# Designing a minibinder against a BsuPI domain protein

The target was the intracellular proteinase inhibitor BsuPI domain-containing protein from *Capsulimonas corticalis*.

Target sequence: MKMLTPKNTILVLSVWAMLAYANDAHAGVAPKKTTASSNAAQPLRATLTLKTIHPSFYADEPVVVDATVKNISRSPVSVQITGPADAYEITVVQHPGNESRKSLYYDDLSNRHELLSIRIQPLKLGEQYTERMNLSRLYDLTLNGKYQVQMNWKVSFAEDASTVDHLSSDTQFFVANDNKPTAEK

Starting binder: FLTKKQLRKLKRILRRKRKKTKGKERKHYKYLEDVVDEMLEKPMSKEKLISKAMNYSAKHGASVDVTLKN

Co-folded model of the target and the binder:
Amino acid sequence: MKMLTPKNTILVLSVWAMLAYANDAHAGVAPKKTTASSNAAQPLRATLTLKTIHPSFYADEPVVVDATVKNISRSPVSVQITGPADAYEITVVQHPGNESRKSLYYDDLSNRHELLSIRIQPLKLGEQYTERMNLSRLYDLTLNGKYQVQMNWKVSFAEDASTVDHLSSDTQFFVANDNKPTAEK
Amino acid sequence: FLTKKQLRKLKRILRRKRKKTKGKERKHYKYLEDVVDEMLEKPMSKEKLISKAMNYSAKHGASVDVTLKN
Repeated sequence: MKMLTPKNTILVLSVWAMLAYANDAHAGVAPKKTTASSNAAQPLRATLTLKTIHPSFYADEPVVVDATVKNISRSPVSVQITGPADAYEITVVQHPGNESRKSLYYDDLSNRHELLSIRIQPLKLGEQYTERMNLSRLYDLTLNGKYQVQMNWKVSFAEDASTVDHLSSDTQFFVANDNKPTAEK
Repeated sequence: FLTKKQLRKLKRILRRKRKKTKGKERKHYKYLEDVVDEMLEKPMSKEKLISKAMNYSAKHGASVDVTLKN
């Protein structure tokens, strides 16, 4: 592994700019049109959707969340991907009102932002990007009860002058600390 | 952050790569050269560089990779 310095950072950027030339960045998903005929037109240009793979989890089960950004407007949007904490912010709260404790792993990641490698990906109308996250590696989710997860994800819209905006979403899940074993019962 | 000498050296590298390339790749190197020119005129924060890269990506339909040192 190579330690990046200011000079090496620029050389790496040049190489990645060549890779960014590739025009197949998002070929796998057919755009779905958002029909305005059934719903009132919205000022929203893109959506962020959080969805847990299950509505509830056992305490020893990984809590997996899919976060999807989708462009629902004709104006292209870009999303920052592949990066720790700076691309998006995740906050987990356990009801009633207790903030969940970040894991030692997540604390360590959050404190090591001296060198950041960032990938930026464009999304056309109907295109989307999904990031799957194991929240159990980021937070201590061992107490039973109801949790709420909120996410803010940085985006930039082509029609705006060089600004960064945020998409926000939340969802809920439960952790059962009861006797529902995973395999034997 | 980079010194002015480092930025001028980078600009020469980007210009050489631009002259050896065509089409979209040439436009990517031209964009990077223009960003370096802005950095030579006045300091640019990491946030502003990222914002420019994101807006470029959206406007031109191009994936962009950026490596930053704190």

All structures and binding outcomes here were predicted, with no experimental measurements behind them.

## The first and third helices

Trial 1 changed leucine 10, in the binder's first helix, to asparagine. The leucine had only grazed target Ile10 and Ser14. The substitution was predicted to be neutral, so the starting design remained the current lead. The pose shifted and Asn10 brushed target Leu11, suggesting that little depended on this side chain in that design.

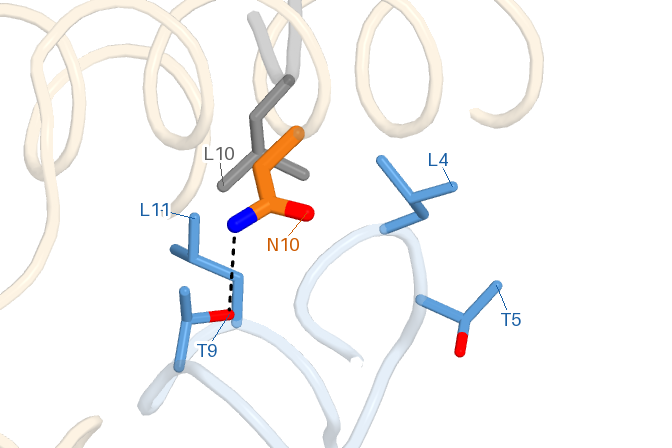
Leucine 10 to asparagine near target Leu4, Thr5, Thr9 and Leu11, with the old binder superimposed on the new pose (old side chain gray, new orange, target blue). Throughout, dashed lines are the polar contacts of just the one model drawn; some don't hold up in repeat predictions, and the text doesn't count them.

Trial 2 changed methionine 54, in the third helix, to phenylalanine. Met54 had packed against target Val79, Gln80, Ile120, Lys154, Val155 and Ser156, while its backbone hydrogen-bonded to Ser78. By the model, the variant was far less likely to bind. No reliable pose emerged, perhaps because a rigid ring could not follow a surface that suited flexible methionine.

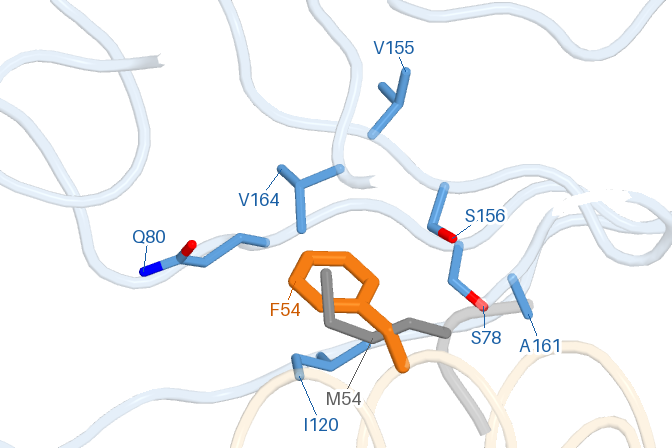
Methionine 54 to phenylalanine, with target Ser78, Gln80, Ile120 and Val155.

Trial 3 combined alanine 58 to asparagine, in the same helix, with leucine 68 to isoleucine, in the binder's strand. Ala58 had rested against target Val77, Ser78 and Ala158, and Leu68 had paired with the backbone of target Leu116. The modelled interface deteriorated sharply. The complex could not be placed with confidence, and either substitution could have been responsible.

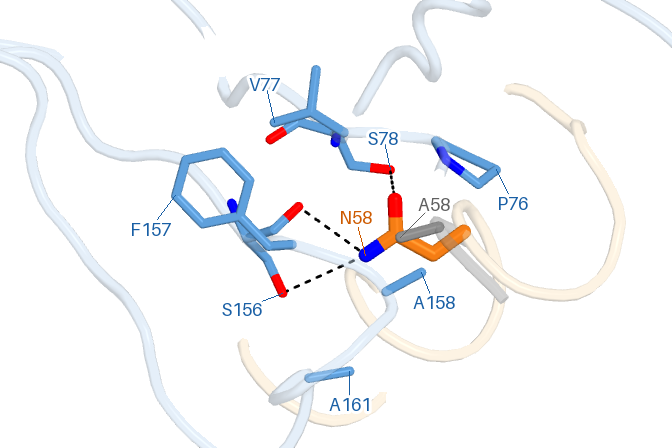
Alanine 58 to asparagine, with target Val77, Ser78 and Ala158.

Trial 4 changed serine 51 to alanine, removing a third-helix hydroxyl that had hydrogen-bonded to the backbone of target Ser162. This was predicted to be beneficial, and the variant became the current lead. Ala51 only skimmed target Ser162 and Val164, but the pose shifted: binder Leu10 met target Leu116, Leu49 met Ile118, and Thr67 hydrogen-bonded to Ser117. Binder Asn70 lost its backbone bond to target Glu114. Giving up the serine's bond may have let the binder settle into better hydrophobic packing.

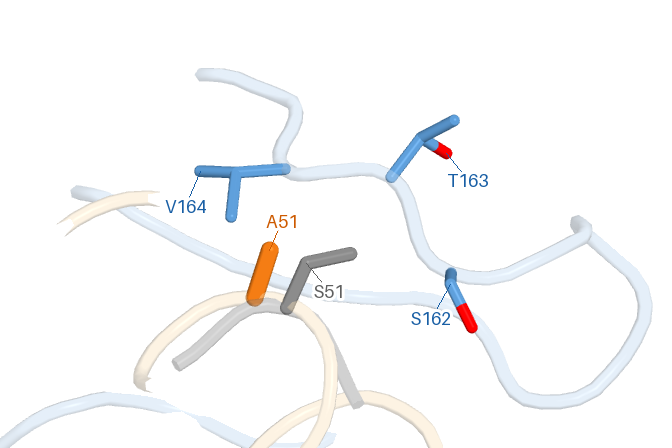
Serine 51 to alanine, with target Ser162, Thr163 and Val164.

## The connecting loop and the helices

Trial 5 changed alanine 62 to lysine in the loop before the strand, where it had lightly touched target Ile120 and Pro122. The modelled interface deteriorated, and the current lead stood. Lys62 made the same faint contacts, but the binder moved, drawing Leu10 and Lys46 off target Leu116, and Leu49 off Ile118. That lost packing probably accounted for the result.

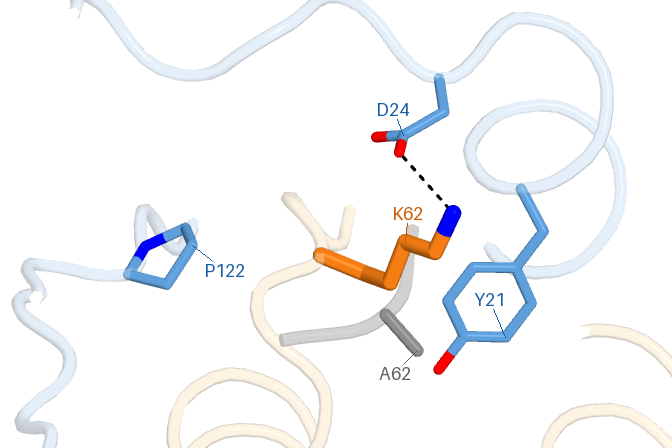
Alanine 62 to lysine near target Tyr21, Asp24 and Pro122, with the old binder superimposed on the new pose.

Trial 6 paired glutamate 41 to lysine, in the second helix, with isoleucine 50 to threonine, in the third. Glu41 had no persistent target contact, and Ile50 now only brushed target Gln80, Leu116 and Ile118. By the model, this variant was much more likely to bind, and both substitutions passed into the current lead. Neither position changed its contacts. Elsewhere, binder Ser57 gained packing against target Ile120, Val66 against Ile118 and Asn70 against Leu115, while Leu68 lost packing against Leu116. The benefit appeared indirect, and this trial alone could not assign it to either substitution.

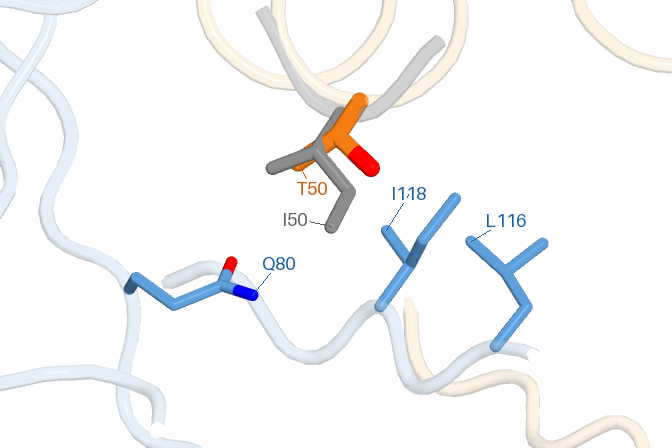
Isoleucine 50 to threonine, with target Gln80, Leu116 and Ile118.

Trial 7 tested methionine 54 to phenylalanine in the new current lead, where Met54 held the same contacts as before. The substitution was predicted to be strongly deleterious. Phe54 kept those contacts and added packing against target Ser78 and Val164, but binder Asn55 lost its hydrogen bond to the backbone of target Phe157, and Ala58 came away from Ser78. The ring probably gained its extra contact at its neighbors' expense.

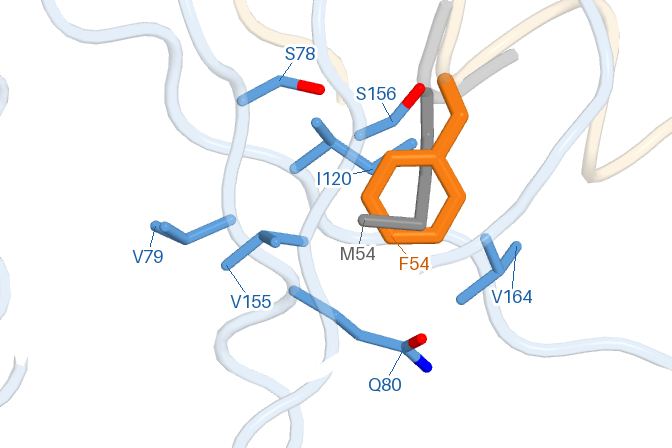
Methionine 54 to phenylalanine, with target Ser78, Val79, Ile120 and Val164.

Trial 8 combined alanine 58 to phenylalanine with glycine 61 to lysine. Ala58 still lay against target Val77, Ser78 and Ala158, while Gly61, in the loop, grazed target Pro122. The model rated binding far less likely and found no dependable pose. Crowding at position 58 and loss of glycine's backbone freedom were both plausible causes.

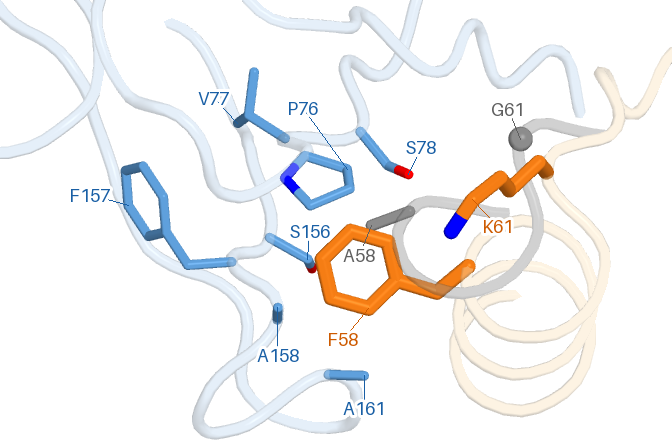
Alanine 58 to phenylalanine and glycine 61 to lysine, with target Pro76, Val77, Ser78 and Ala158.

## Facing the target's Leu115 to Ile120 strand

Trial 9 changed lysine 46, in the third helix, to arginine. The lysine had hydrogen-bonded to the backbone of target Leu115. The modelled interface was about as good as before, and Lys46 stayed. Arg46 packed against target Leu116 instead, apparently an even exchange between long, positively charged side chains.

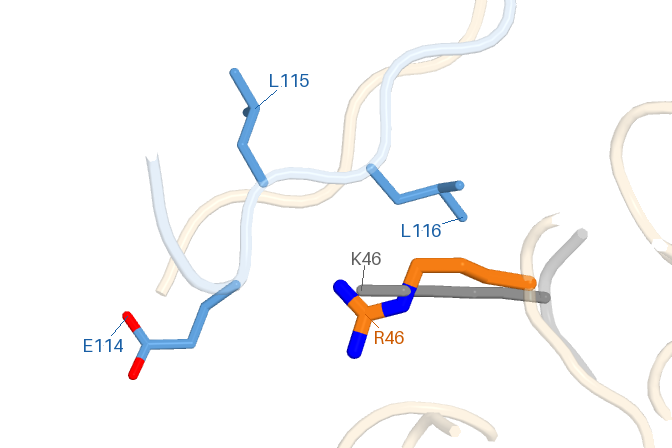
Lysine 46 to arginine, with target Glu114, Leu115 and Leu116.

Trial 10 returned threonine 50 to isoleucine while keeping Lys41. Thr50 had made only glancing contact with target Gln80, Leu116 and Ile118. The reversal was predicted to be strongly deleterious. Ile50 packed against target Leu116, the pose shifted, and the contacts gained in trial 6 by binder Ser57, Val66 and Asn70 disappeared. Threonine therefore mattered, probably because its smaller, more polar side chain let the surrounding residues seat better.

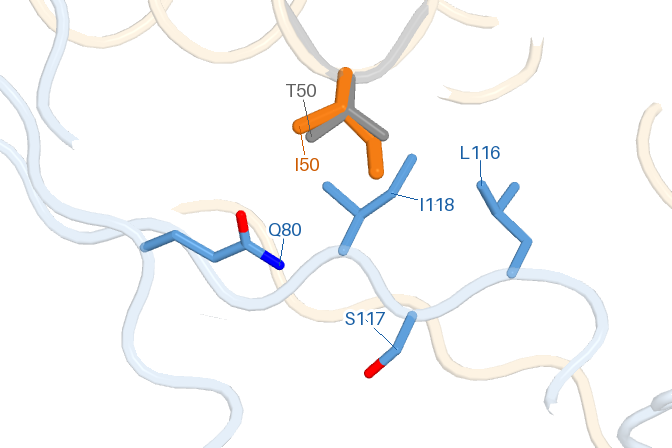
Threonine 50 to isoleucine near target Gln80, Leu116 and Ile118, with the old binder superimposed on the new pose.

Trial 11 combined leucine 10 to glutamate with alanine 53 to glutamate. In the current lead, Leu10 packed against target Leu116, and Ala53, in the third helix, against Ile118. The modelled interface deteriorated severely, leaving no trustworthy pose. Charged groups are costly to bury against hydrocarbon, although the two substitutions could not be judged separately. Unlike in trial 1, Leu10 had a firm contact to lose.

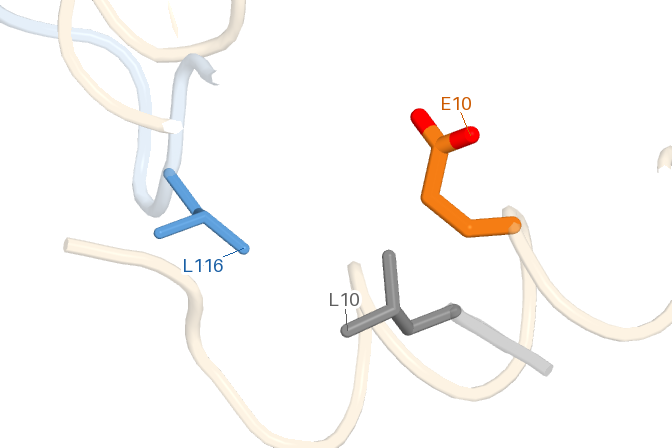
Leucine 10 to glutamate near target Leu116, with the variant superimposed on the earlier pose.

Trial 12 changed leucine 68 to tyrosine. Leu68 had packed against target Leu115 and hydrogen-bonded, backbone to backbone, with Leu115 and Leu116. Binding became much less likely, by the model. Tyr68 packed against target Ala20, Leu116 and Ile118 and kept its backbone pairing only with Leu116. The binder shifted toward target Met18 and Ala22, while its Leu10, Leu49 and Asp65 lost packing against the target strand. The large ring seemed to pull the binder out of position.

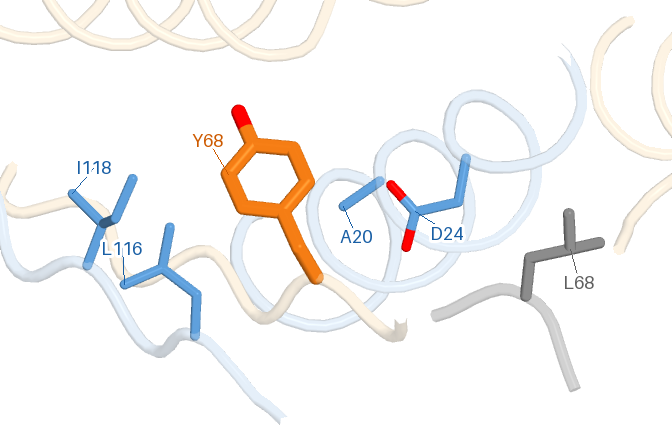
Leucine 68 to tyrosine near target Ala20, Leu116 and Ile118, with the old binder superimposed on the new pose.

## The end of the third helix and the binder's strand

Trial 13 changed alanine 58 to valine, enlarging the methyl group that faced target Val77, Ser78 and Ala158. This was predicted to be highly deleterious. Val58 additionally reached target Pro76 and Phe157, but binder Asn55 lost its hydrogen bonds to the backbone of target Phe157 and Asp160, and Met54 lost contact with Lys154. Even modest extra bulk appeared to wedge the helix away.

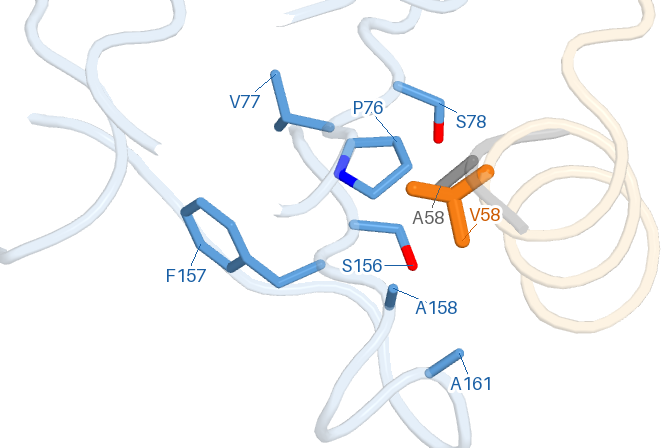
Alanine 58 to valine, with target Pro76, Val77, Phe157 and Ala158.

Trial 14 changed threonine 67 to glutamine in the strand, where it had packed against target Glu114. The prediction was essentially unchanged, and the current lead kept Thr67. Gln67 lay against target Ser117 instead, suggesting that this position could accommodate either polar side chain.

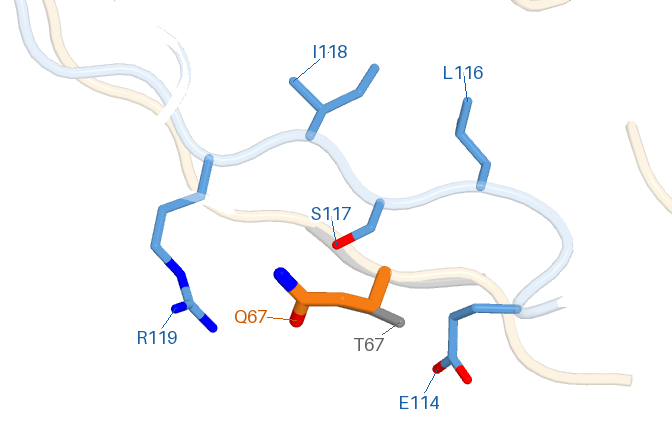
Threonine 67 to glutamine, with target Glu114 and Ser117.

Trial 15 changed alanine 58 to proline, again at the contact with target Val77, Ser78 and Ala158. The modelled interface deteriorated greatly, and no convincing pose was found. Proline is larger than alanine and lacks the amide hydrogen a helix needs, so it may have both crowded the site and distorted the helix.

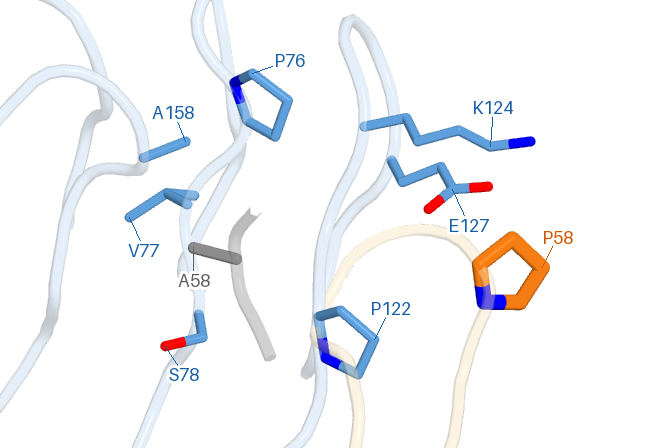
Alanine 58 to proline near target Val77, Ser78 and Ala158, with the variant superimposed on the earlier pose.

## What the target wants from a binder

The best design came from trial 6 and carried glutamate 41 to lysine, isoleucine 50 to threonine and serine 51 to alanine. Its interface was confidently modelled, and it was predicted to be far more likely to bind than the starting design.

Final binder: FLTKKQLRKLKRILRRKRKKTKGKERKHYKYLEDVVDEMLKKPMSKEKLTAKAMNYSAKHGASVDVTLKN

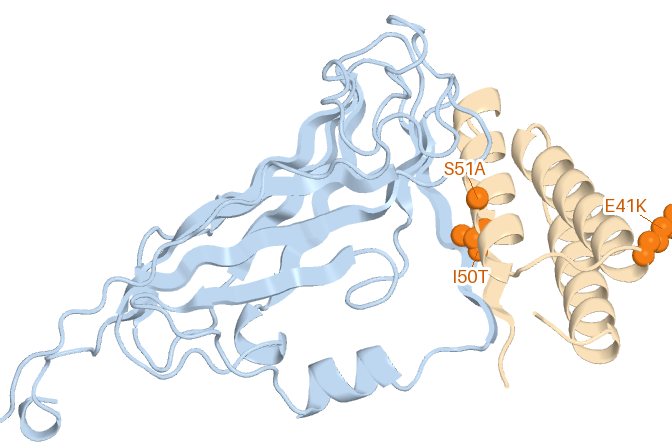
The final complex, with the target pale blue, the binder pale orange and the substituted side chains as orange spheres.

The predictions favored a binder strand whose Val64, Val66 and Leu68 paired with the target backbone from Leu115 to Ile120, with Asp65 forming a salt bridge to target Arg119. Nonpolar binder residues covered that target strand, Leu10 on Leu116 and both Leu49 and Ala53 on Ile118.

In the third helix, the model favored flexible methionine at 54, alanine at 58 and small residues at 50 and 51 (threonine and alanine), with Asn55 bonded to the backbone of target Phe157 and Asp160. Arginine at 46 and glutamine at 67 were tolerated, and any benefit from Lys41 remained unproven.

The predictions argued against phenylalanine at 54, tyrosine at 68, isoleucine at 50, lysine at 62, anything larger than alanine at 58, and glutamates at 10 and 53 together. Larger side chains repeatedly gained contacts of their own while costing their neighbors packing or hydrogen bonds.